# Minibinder design against a PAS domain-containing protein from Pseudomonadota

Target sequence: MAFYNRKKLELQEALARLEAAESRVRELESDFQAVEQAVAVLVMTQDGIIERANNRFRDLLGYEPENLVGQHHRIFCNSDYARSEEYIRFWRELVTGNVKQGSFPAVHADGHDVLLDARYSPVKGEQGISRRVIAIISATSPEVEKSR

Starting minibinder sequence: SAFKEVMDELKDFRDEVKEYARTEEDFRDLFKDLAENKIPGLLSGLTLDERIDVQDAVIDILSNFLRKKGISLSGDEEYHRAFAQFMEDLFGDD

Predicted complex (target, then binder):
């Protein structure tokens, strides 16, 4: 009797801990979703591979979310910039944990140029190496209009 | 030439990833072997454009693997250290 009752109690306690953990996960996901609704968000690995983009980001650049995941951040850049020393340095600095903030040229999915007012924030793992990069875009503007 | 040798190693790496990499650990181990053992002695002979081509090829292989497998490497500290070192080997000035 005592053996069976203790095992039943231990199972009940384990199930309760599982339910509590699941509830905490749902709460955190809900909180993050609320924050995401206010800004355009792009989440990438440290090497620039896109893991996620929210609806605001997708709408800004005209991409479907399914077409972004697994692609590299360079798809948002013209090829000359993507091969420049500036772009190489940009990613090297993010990889080593440095925030990058400013106006960044980008290319919309239909091919037109935009400027993104953005902050790229590395999420650090152990020993200071970034494990992920989160970009928050606060504004866009068109490129300066070319004269005819 | 050194560039041809690097690109041959990248072709072998691409084939190994396609054939044998099923998990994040598999990709990490193959990438570390490439970056630490197979190409470091070859990089000093490359032009900047050639180094960019090497980076682009690695990124293409990584992107294709992650999309095909639906895997994330964002939690793999060993991979991140190896990638950071690869970037320094490829483009570091000092």
């Amino acid at each position: 009797m005592a053996f069976y009752n203790r095992k039943k109690l231990e199972l009940q306690e384990a199930l309760a801990r599982l339910e509590a953990a699941e509830s905490r996960v749902r709460e955190l996901e809900s909180d993050f979703q609320a924050v995401e609704q206010a800004v355009a968000v792009l989440v990438m690995t440290q090497d620039g591979i896109i893991e996620r983009a929210n609806n605001r980001f997708r709408d800004l650049l005209g991409y479907e979310p399914e077409n972004l995941v697994g692609q590299h951040h360079r798809i948002f850049c013209n090829s000359d910039y993507a091969r420049s020393e500036e772009y190489i340095r940009f990613w090297r600095e993010l990889v080593t944990g440095n925030v990058k903030q400013g106006s960044f040229p980008a290319v919309h999915a239909d091919g037109h140029d935009v400027l993104l007012d953005a902050r790229y924030s590395p999420v650090k793992g152990e020993q200071g190496i970034s494990r992920r990069v989160i970009a928050i875009i606060s504004a866009t503007s068109p490129e300066v209009e070319k004269s005819r | 030439s050194a560039f041809k040798e690097v690109m041959d190693e990248l072709k072998d790496f691409r084939d190994e990833v396609k054939e044998y990499a099923r998990t994040e650990e598999d990709f990490r181990d193959l990438f570390k072997d490439l970056a630490e053992n197979k190409i470091p002695g070859l990089l000093s002979g490359l032009t900047l454009d050639e180094r960019i081509d090497v980076q682009d090829a690695v990124i293409d292989i990584l992107s294709n693997f992650l999309r095909k497998k639906g895997i994330s490497l964002s939690g793999d500290e060993e991979y991140h250290r190896a990638f950071a070192q690869f970037m320094e080997d490829l483009f570091g000035d000092d």

Nothing here was measured in the laboratory: all structures and effects on binding were computed by a model.

## 1. Ile52→Asn + Ile59→Glu

In helix 3 of the starting binder, Ile52 rested against target Arg83 and Ile88, and Ile59 against target His72 and Arg74. Predicted binding was far weaker with both replaced, so the starting design remained the parent sequence. The model found no reliable binding position for the variant. Polar side chains probably suited these packing sites poorly, though the loss could not be assigned to either mutation alone.

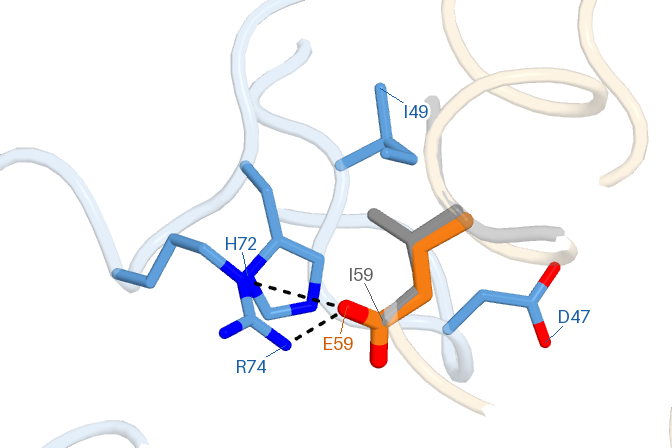
Ile59→Glu, with the old side chain in gray, the new one in orange and target Asp47, Ile49, His72 and Arg74 in blue. Dashes in these pictures mark polar contacts in a single prediction; a bond that most other predictions lack is treated as absent in the text.

## 2. Phe83→Gln

Binder Phe83, in helix 4, lay against target Asp47. Glutamine was predicted to be strongly deleterious and was not kept. The docking became uncertain, perhaps because a flexible amide could not replace the broad packing surface of an aromatic ring.

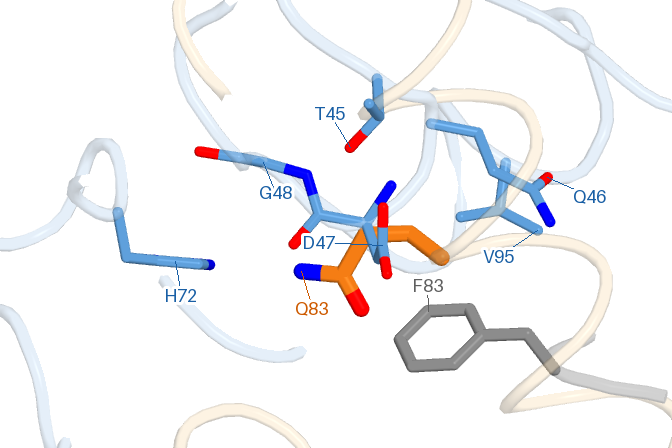
Phe83→Gln laid onto the parent's pose, with target Gln46, Asp47, His72 and Val95.

## 3. Ser63→Asn

Ser63 in binder helix 3 formed a hydrogen bond to the backbone of target Gly70. Computed binding went down sharply with asparagine, and serine stayed. No dependable complex emerged. Asparagine can also form hydrogen bonds, but it may have been too large for a site so close to the target's main chain.

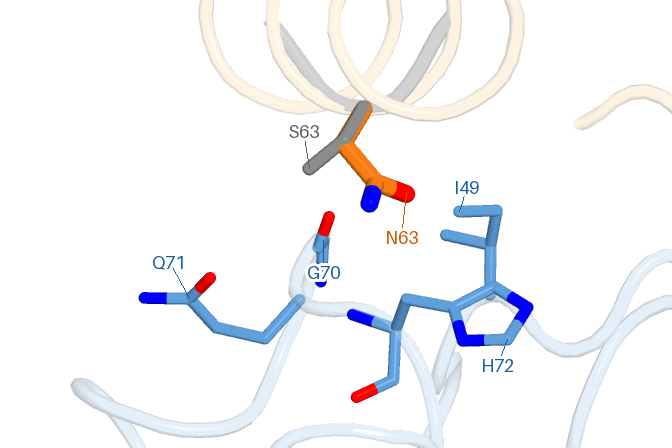
Ser63→Asn superimposed on the parent's pose, with target Ile49, Gly70, Gln71 and His72.

## 4. Ile59→Leu

This design exchanged binder Ile59, which touched target His72 and Arg74, for its isomer. The mutation was predicted to be about neutral, and the parent sequence was unchanged. Leucine still met His72 but no longer packed against Arg74. Its similar size and hydrophobicity probably preserved most of what isoleucine supplied.

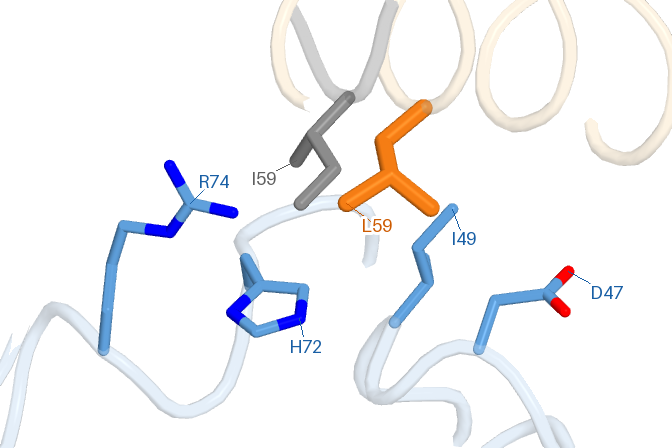
Ile59→Leu, shown with target Asp47, Ile49, His72 and Arg74.

## 5. Glu88→Phe + Gly92→Glu

Glu88 in binder helix 4 made a salt bridge with target Arg92, which binder Gly92, in the following loop, only grazed. The modelled interaction got weaker, and neither mutation was retained. The binder's placement was unreliable. Removing the carboxylate that paired with the arginine was a plausible cause, but replacing a flexible loop glycine could also have contributed.

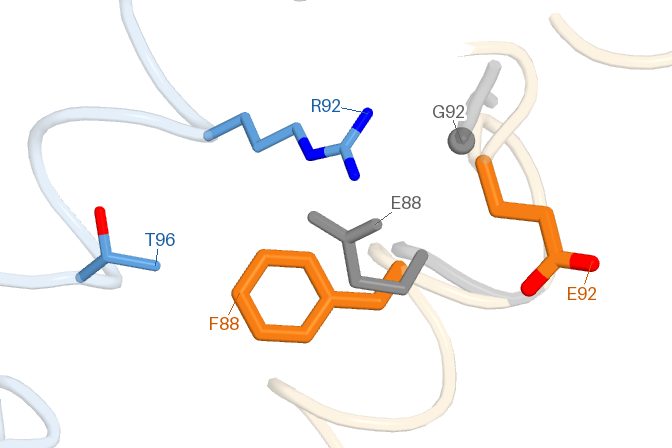
Glu88→Phe + Gly92→Glu, with target Arg92 and Thr96.

## 6. Phe83→Pro

Proline took the place of the binder ring that leaned on target Asp47. This was predicted to diminish binding greatly, so Phe83 remained. The model could not settle on a bound arrangement. Besides removing the aromatic surface, proline lacks a backbone amide hydrogen and may have distorted helix 4.

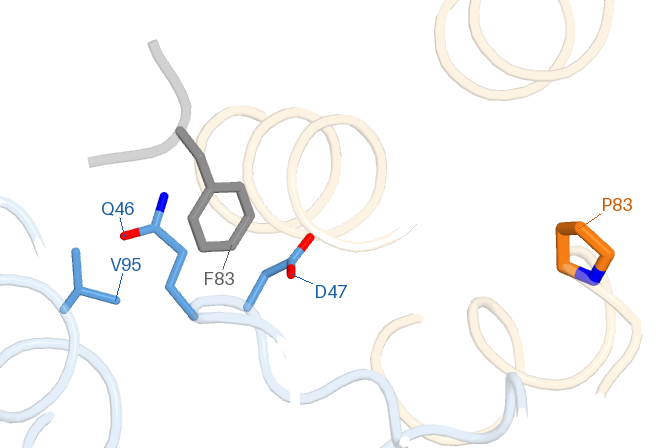
Phe83→Pro laid onto the parent's pose, with target Gln46, Asp47 and Val95.

## 7. Phe91→Asp

At the end of binder helix 4, Phe91 packed against target Ile88 and shared a backbone hydrogen bond with target Arg92. With aspartate, predicted binding was much weaker, and the design was dropped. Its contacts could not be established. A short, charged side chain was probably a poor partner for the hydrocarbon surface of Ile88.

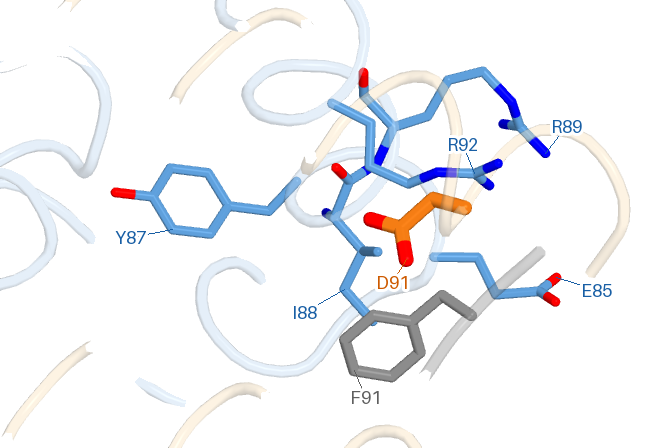
Phe91→Asp overlaid on the parent's pose, with target Glu85, Ile88, Arg89 and Arg92.

## 8. Glu77→Lys + His80→Phe

Early in binder helix 4, Glu77 brushed target Gly125 and Glu126, while His80 made marginal contact with target Gln46, Ser130 and Arg131. Together the mutations were predicted to be highly deleterious, and the parent sequence stood. There was no trustworthy pose to inspect. The faint original contacts did not explain so large a loss, and neither mutation could be singled out.

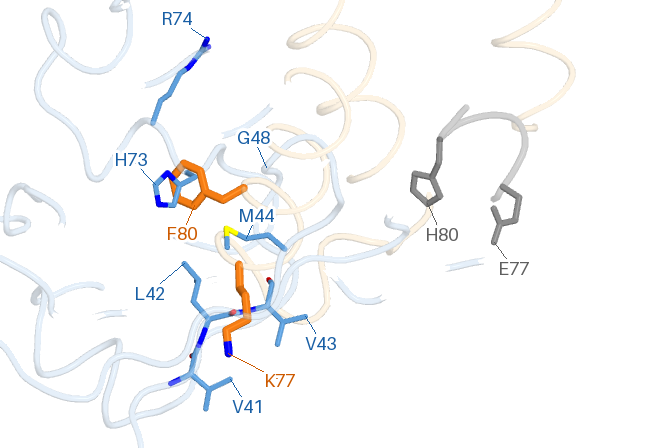
Glu77→Lys + His80→Phe laid onto the parent's pose, with target residues including Met44, Gly48, His73 and Arg74.

## 9. His80→Asn

Here binder His80, with its light touch on target Gln46, Ser130 and Arg131, was changed alone. Computed binding went up substantially, and this design became the parent sequence. Asn80 packed against Gln46 and engaged it through both backbone and side-chain hydrogen bonding. The compact amide, able to donate and accept hydrogen bonds, probably matched the glutamine better than the imidazole ring had.

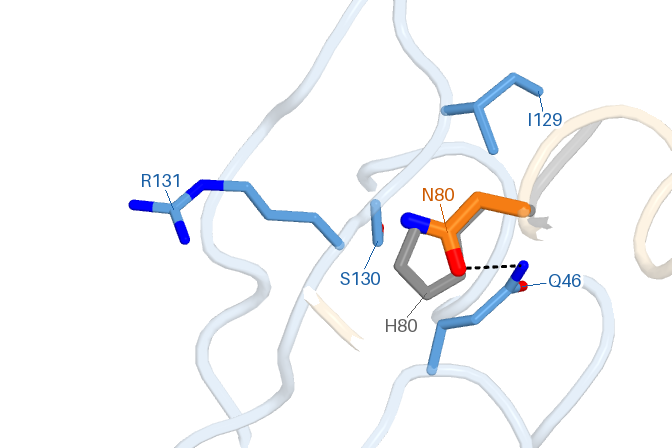
His80→Asn, with target Gln46, Ile129, Ser130 and Arg131.

## 10. Asp56→Trp

From binder helix 3, Asp56 formed salt bridges with target Arg74 and Arg83. The modelled interaction got far weaker with tryptophan, which was discarded. The variant had no well-defined position on the target. A bulky, neutral indole could not balance the arginines' charge and may also have crowded them.

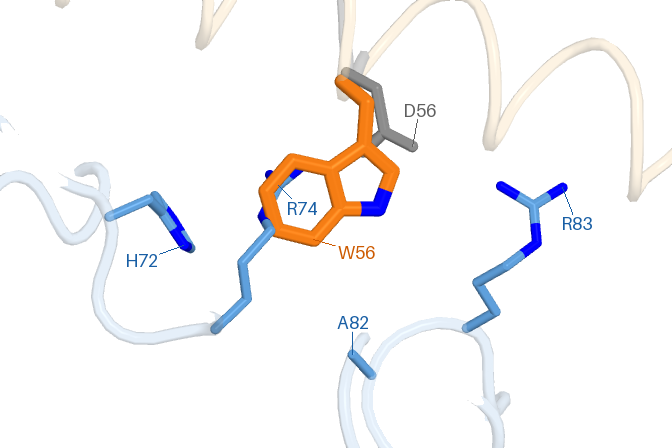
Asp56→Trp superimposed on the parent's pose, with target His72, Arg74, Ala82 and Arg83.

## 11. Gly75→Asp

Gly75, in the binder loop between helices 3 and 4, had no consistent contact with the target. Aspartate was predicted to boost binding and joined Asn80 in the parent sequence. It formed a salt bridge with target Arg131, and binder Leu66 regained the packing against target Ile49 seen in the starting design. The gain likely came from placing a negative charge within reach of the arginine without sacrificing an existing contact.

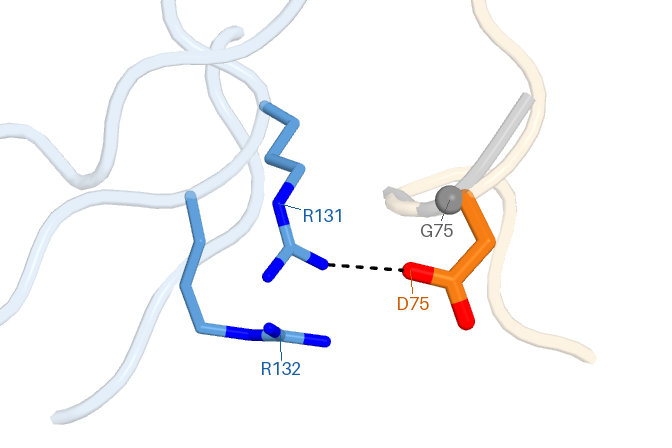
Gly75→Asp, shown with target Arg131 and Arg132.

## 12. Arg67→Lys

Arg67 in binder helix 3 sat against target Gly70. Computed binding was essentially unchanged by lysine, so the parent sequence kept arginine. Lys67 made the same contact, suggesting that either long, basic side chain could serve and that the guanidinium group added little.

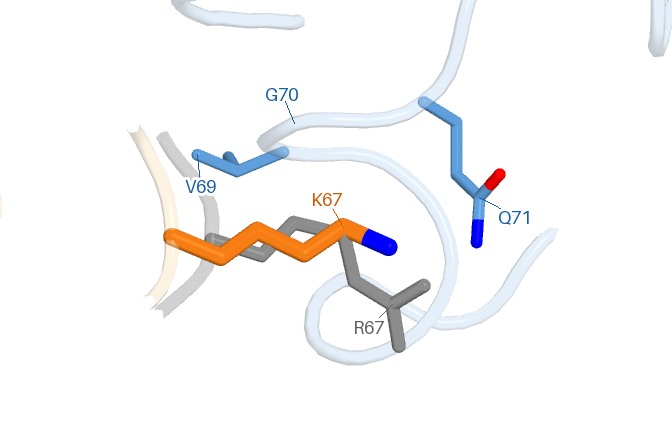
Arg67→Lys, with target Val69, Gly70 and Gln71.

## 13. Asp60→Tyr

Binder Asp60, a helical turn beyond Asp56, was paired with target Arg74 in a salt bridge. Predicted binding was far weaker with tyrosine, and the mutation was not carried forward. Tyr60 made no lasting contact with the target, so the design appeared to have given up a charge pair for nothing in return.

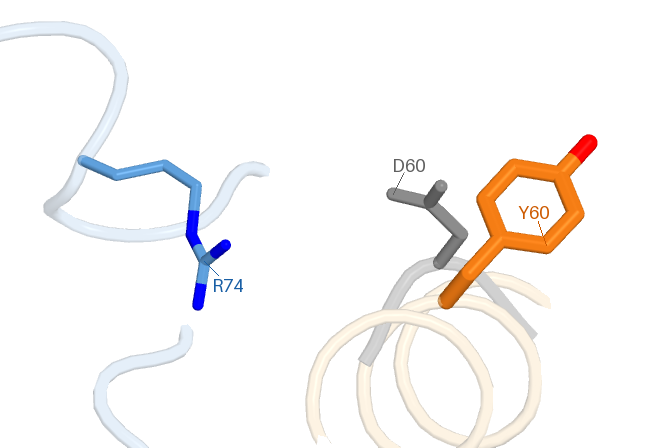
Asp60→Tyr, shown with target Arg74.

## 14. Leu66→Tyr + Ser74→Ala

Leu66 in binder helix 3 touched target Ile49, and Ser74 in the following loop was hydrogen-bonded to target Glu51. The combination was predicted to be strongly beneficial, and both mutations entered the parent sequence.

Tyr66 kept the contact with Ile49 and extended across target Glu51 and Gly70. Ala74 lost the hydrogen bond but packed against target Arg132. Elsewhere, binder Asp75 gained a salt bridge with Arg132, and binder Phe83 came against target Gln46. The larger ring may have covered the target's strand more fully while alanine let the loop settle differently, but their contributions were not separated.

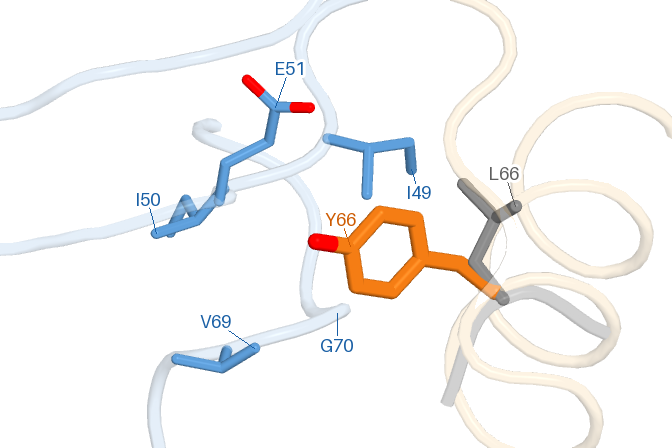
Leu66→Tyr, with target Ile49, Ile50, Glu51, Val69 and Gly70.

## 15. Ile59→Lys

Lysine replaced binder Ile59 where helix 3 met target His72 and Arg74. Computed binding went down steeply, and isoleucine was retained. No convincing bound structure was obtained. A positive charge beside Arg74 was probably repelled, and the tolerance of leucine likewise pointed to a site suited to nonpolar side chains.

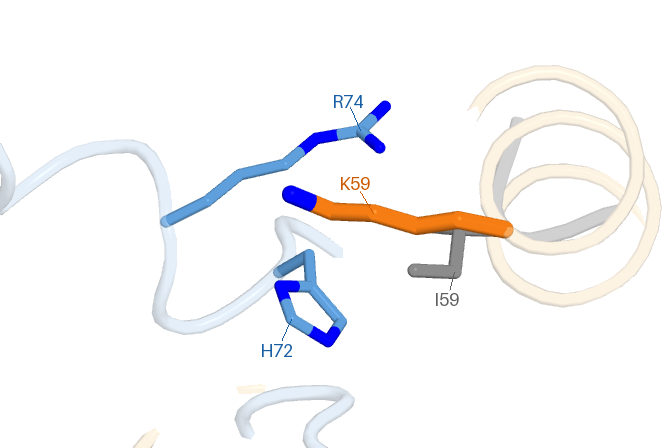
Ile59→Lys laid onto the parent's pose, with target His72 and Arg74.

## The resulting binder and what the target favored

Design 14 was the best overall, carrying Leu66→Tyr + Ser74→Ala + Gly75→Asp + His80→Asn. Its predicted binding was far stronger than that of the starting design, and its interface was modelled with confidence.

Final sequence: SAFKEVMDELKDFRDEVKEYARTEEDFRDLFKDLAENKIPGLLSGLTLDERIDVQDAVIDILSNFYRKKGISLADDEEYNRAFAQFMEDLFGDD

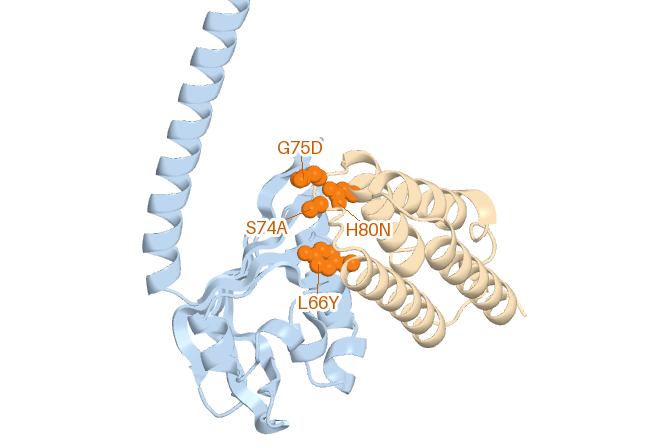
The whole final complex, with the target in pale blue, the binder in pale orange and the side chains that differ from the start as orange spheres.

The predictions favored acidic binder residues opposite the target's arginines. Asp56 and Asp60 served the patch formed by target Arg74 and Arg83, and Asp75 reached target Arg131 and Arg132. Binder Asp49 and Asp53 also paired with Arg83, and binder Glu88 with target Arg92, although none of these was mutated alone.

For packing, the model preferred an aliphatic residue, isoleucine or leucine, at binder position 59, with Phe83 against target Gln46 and Asp47 and Phe91 against target Ile88. Binder Tyr66, lying over target Ile49, was favored in combination with Ala74. Compact polar side chains suited the hydrogen-bonding sites: binder Ser63 at the backbone of target Gly70, and binder Asn80 at target Gln46. Binder position 67 accepted arginine or lysine.

On the binder, the predictions argued against aromatic replacements for Asp56 or Asp60, a charge at position 59, aspartate at 91, asparagine at 63, and glutamine or proline at 83. They favored keeping those anchors while adding complementary contacts around the end of helix 3, the following loop and the start of helix 4.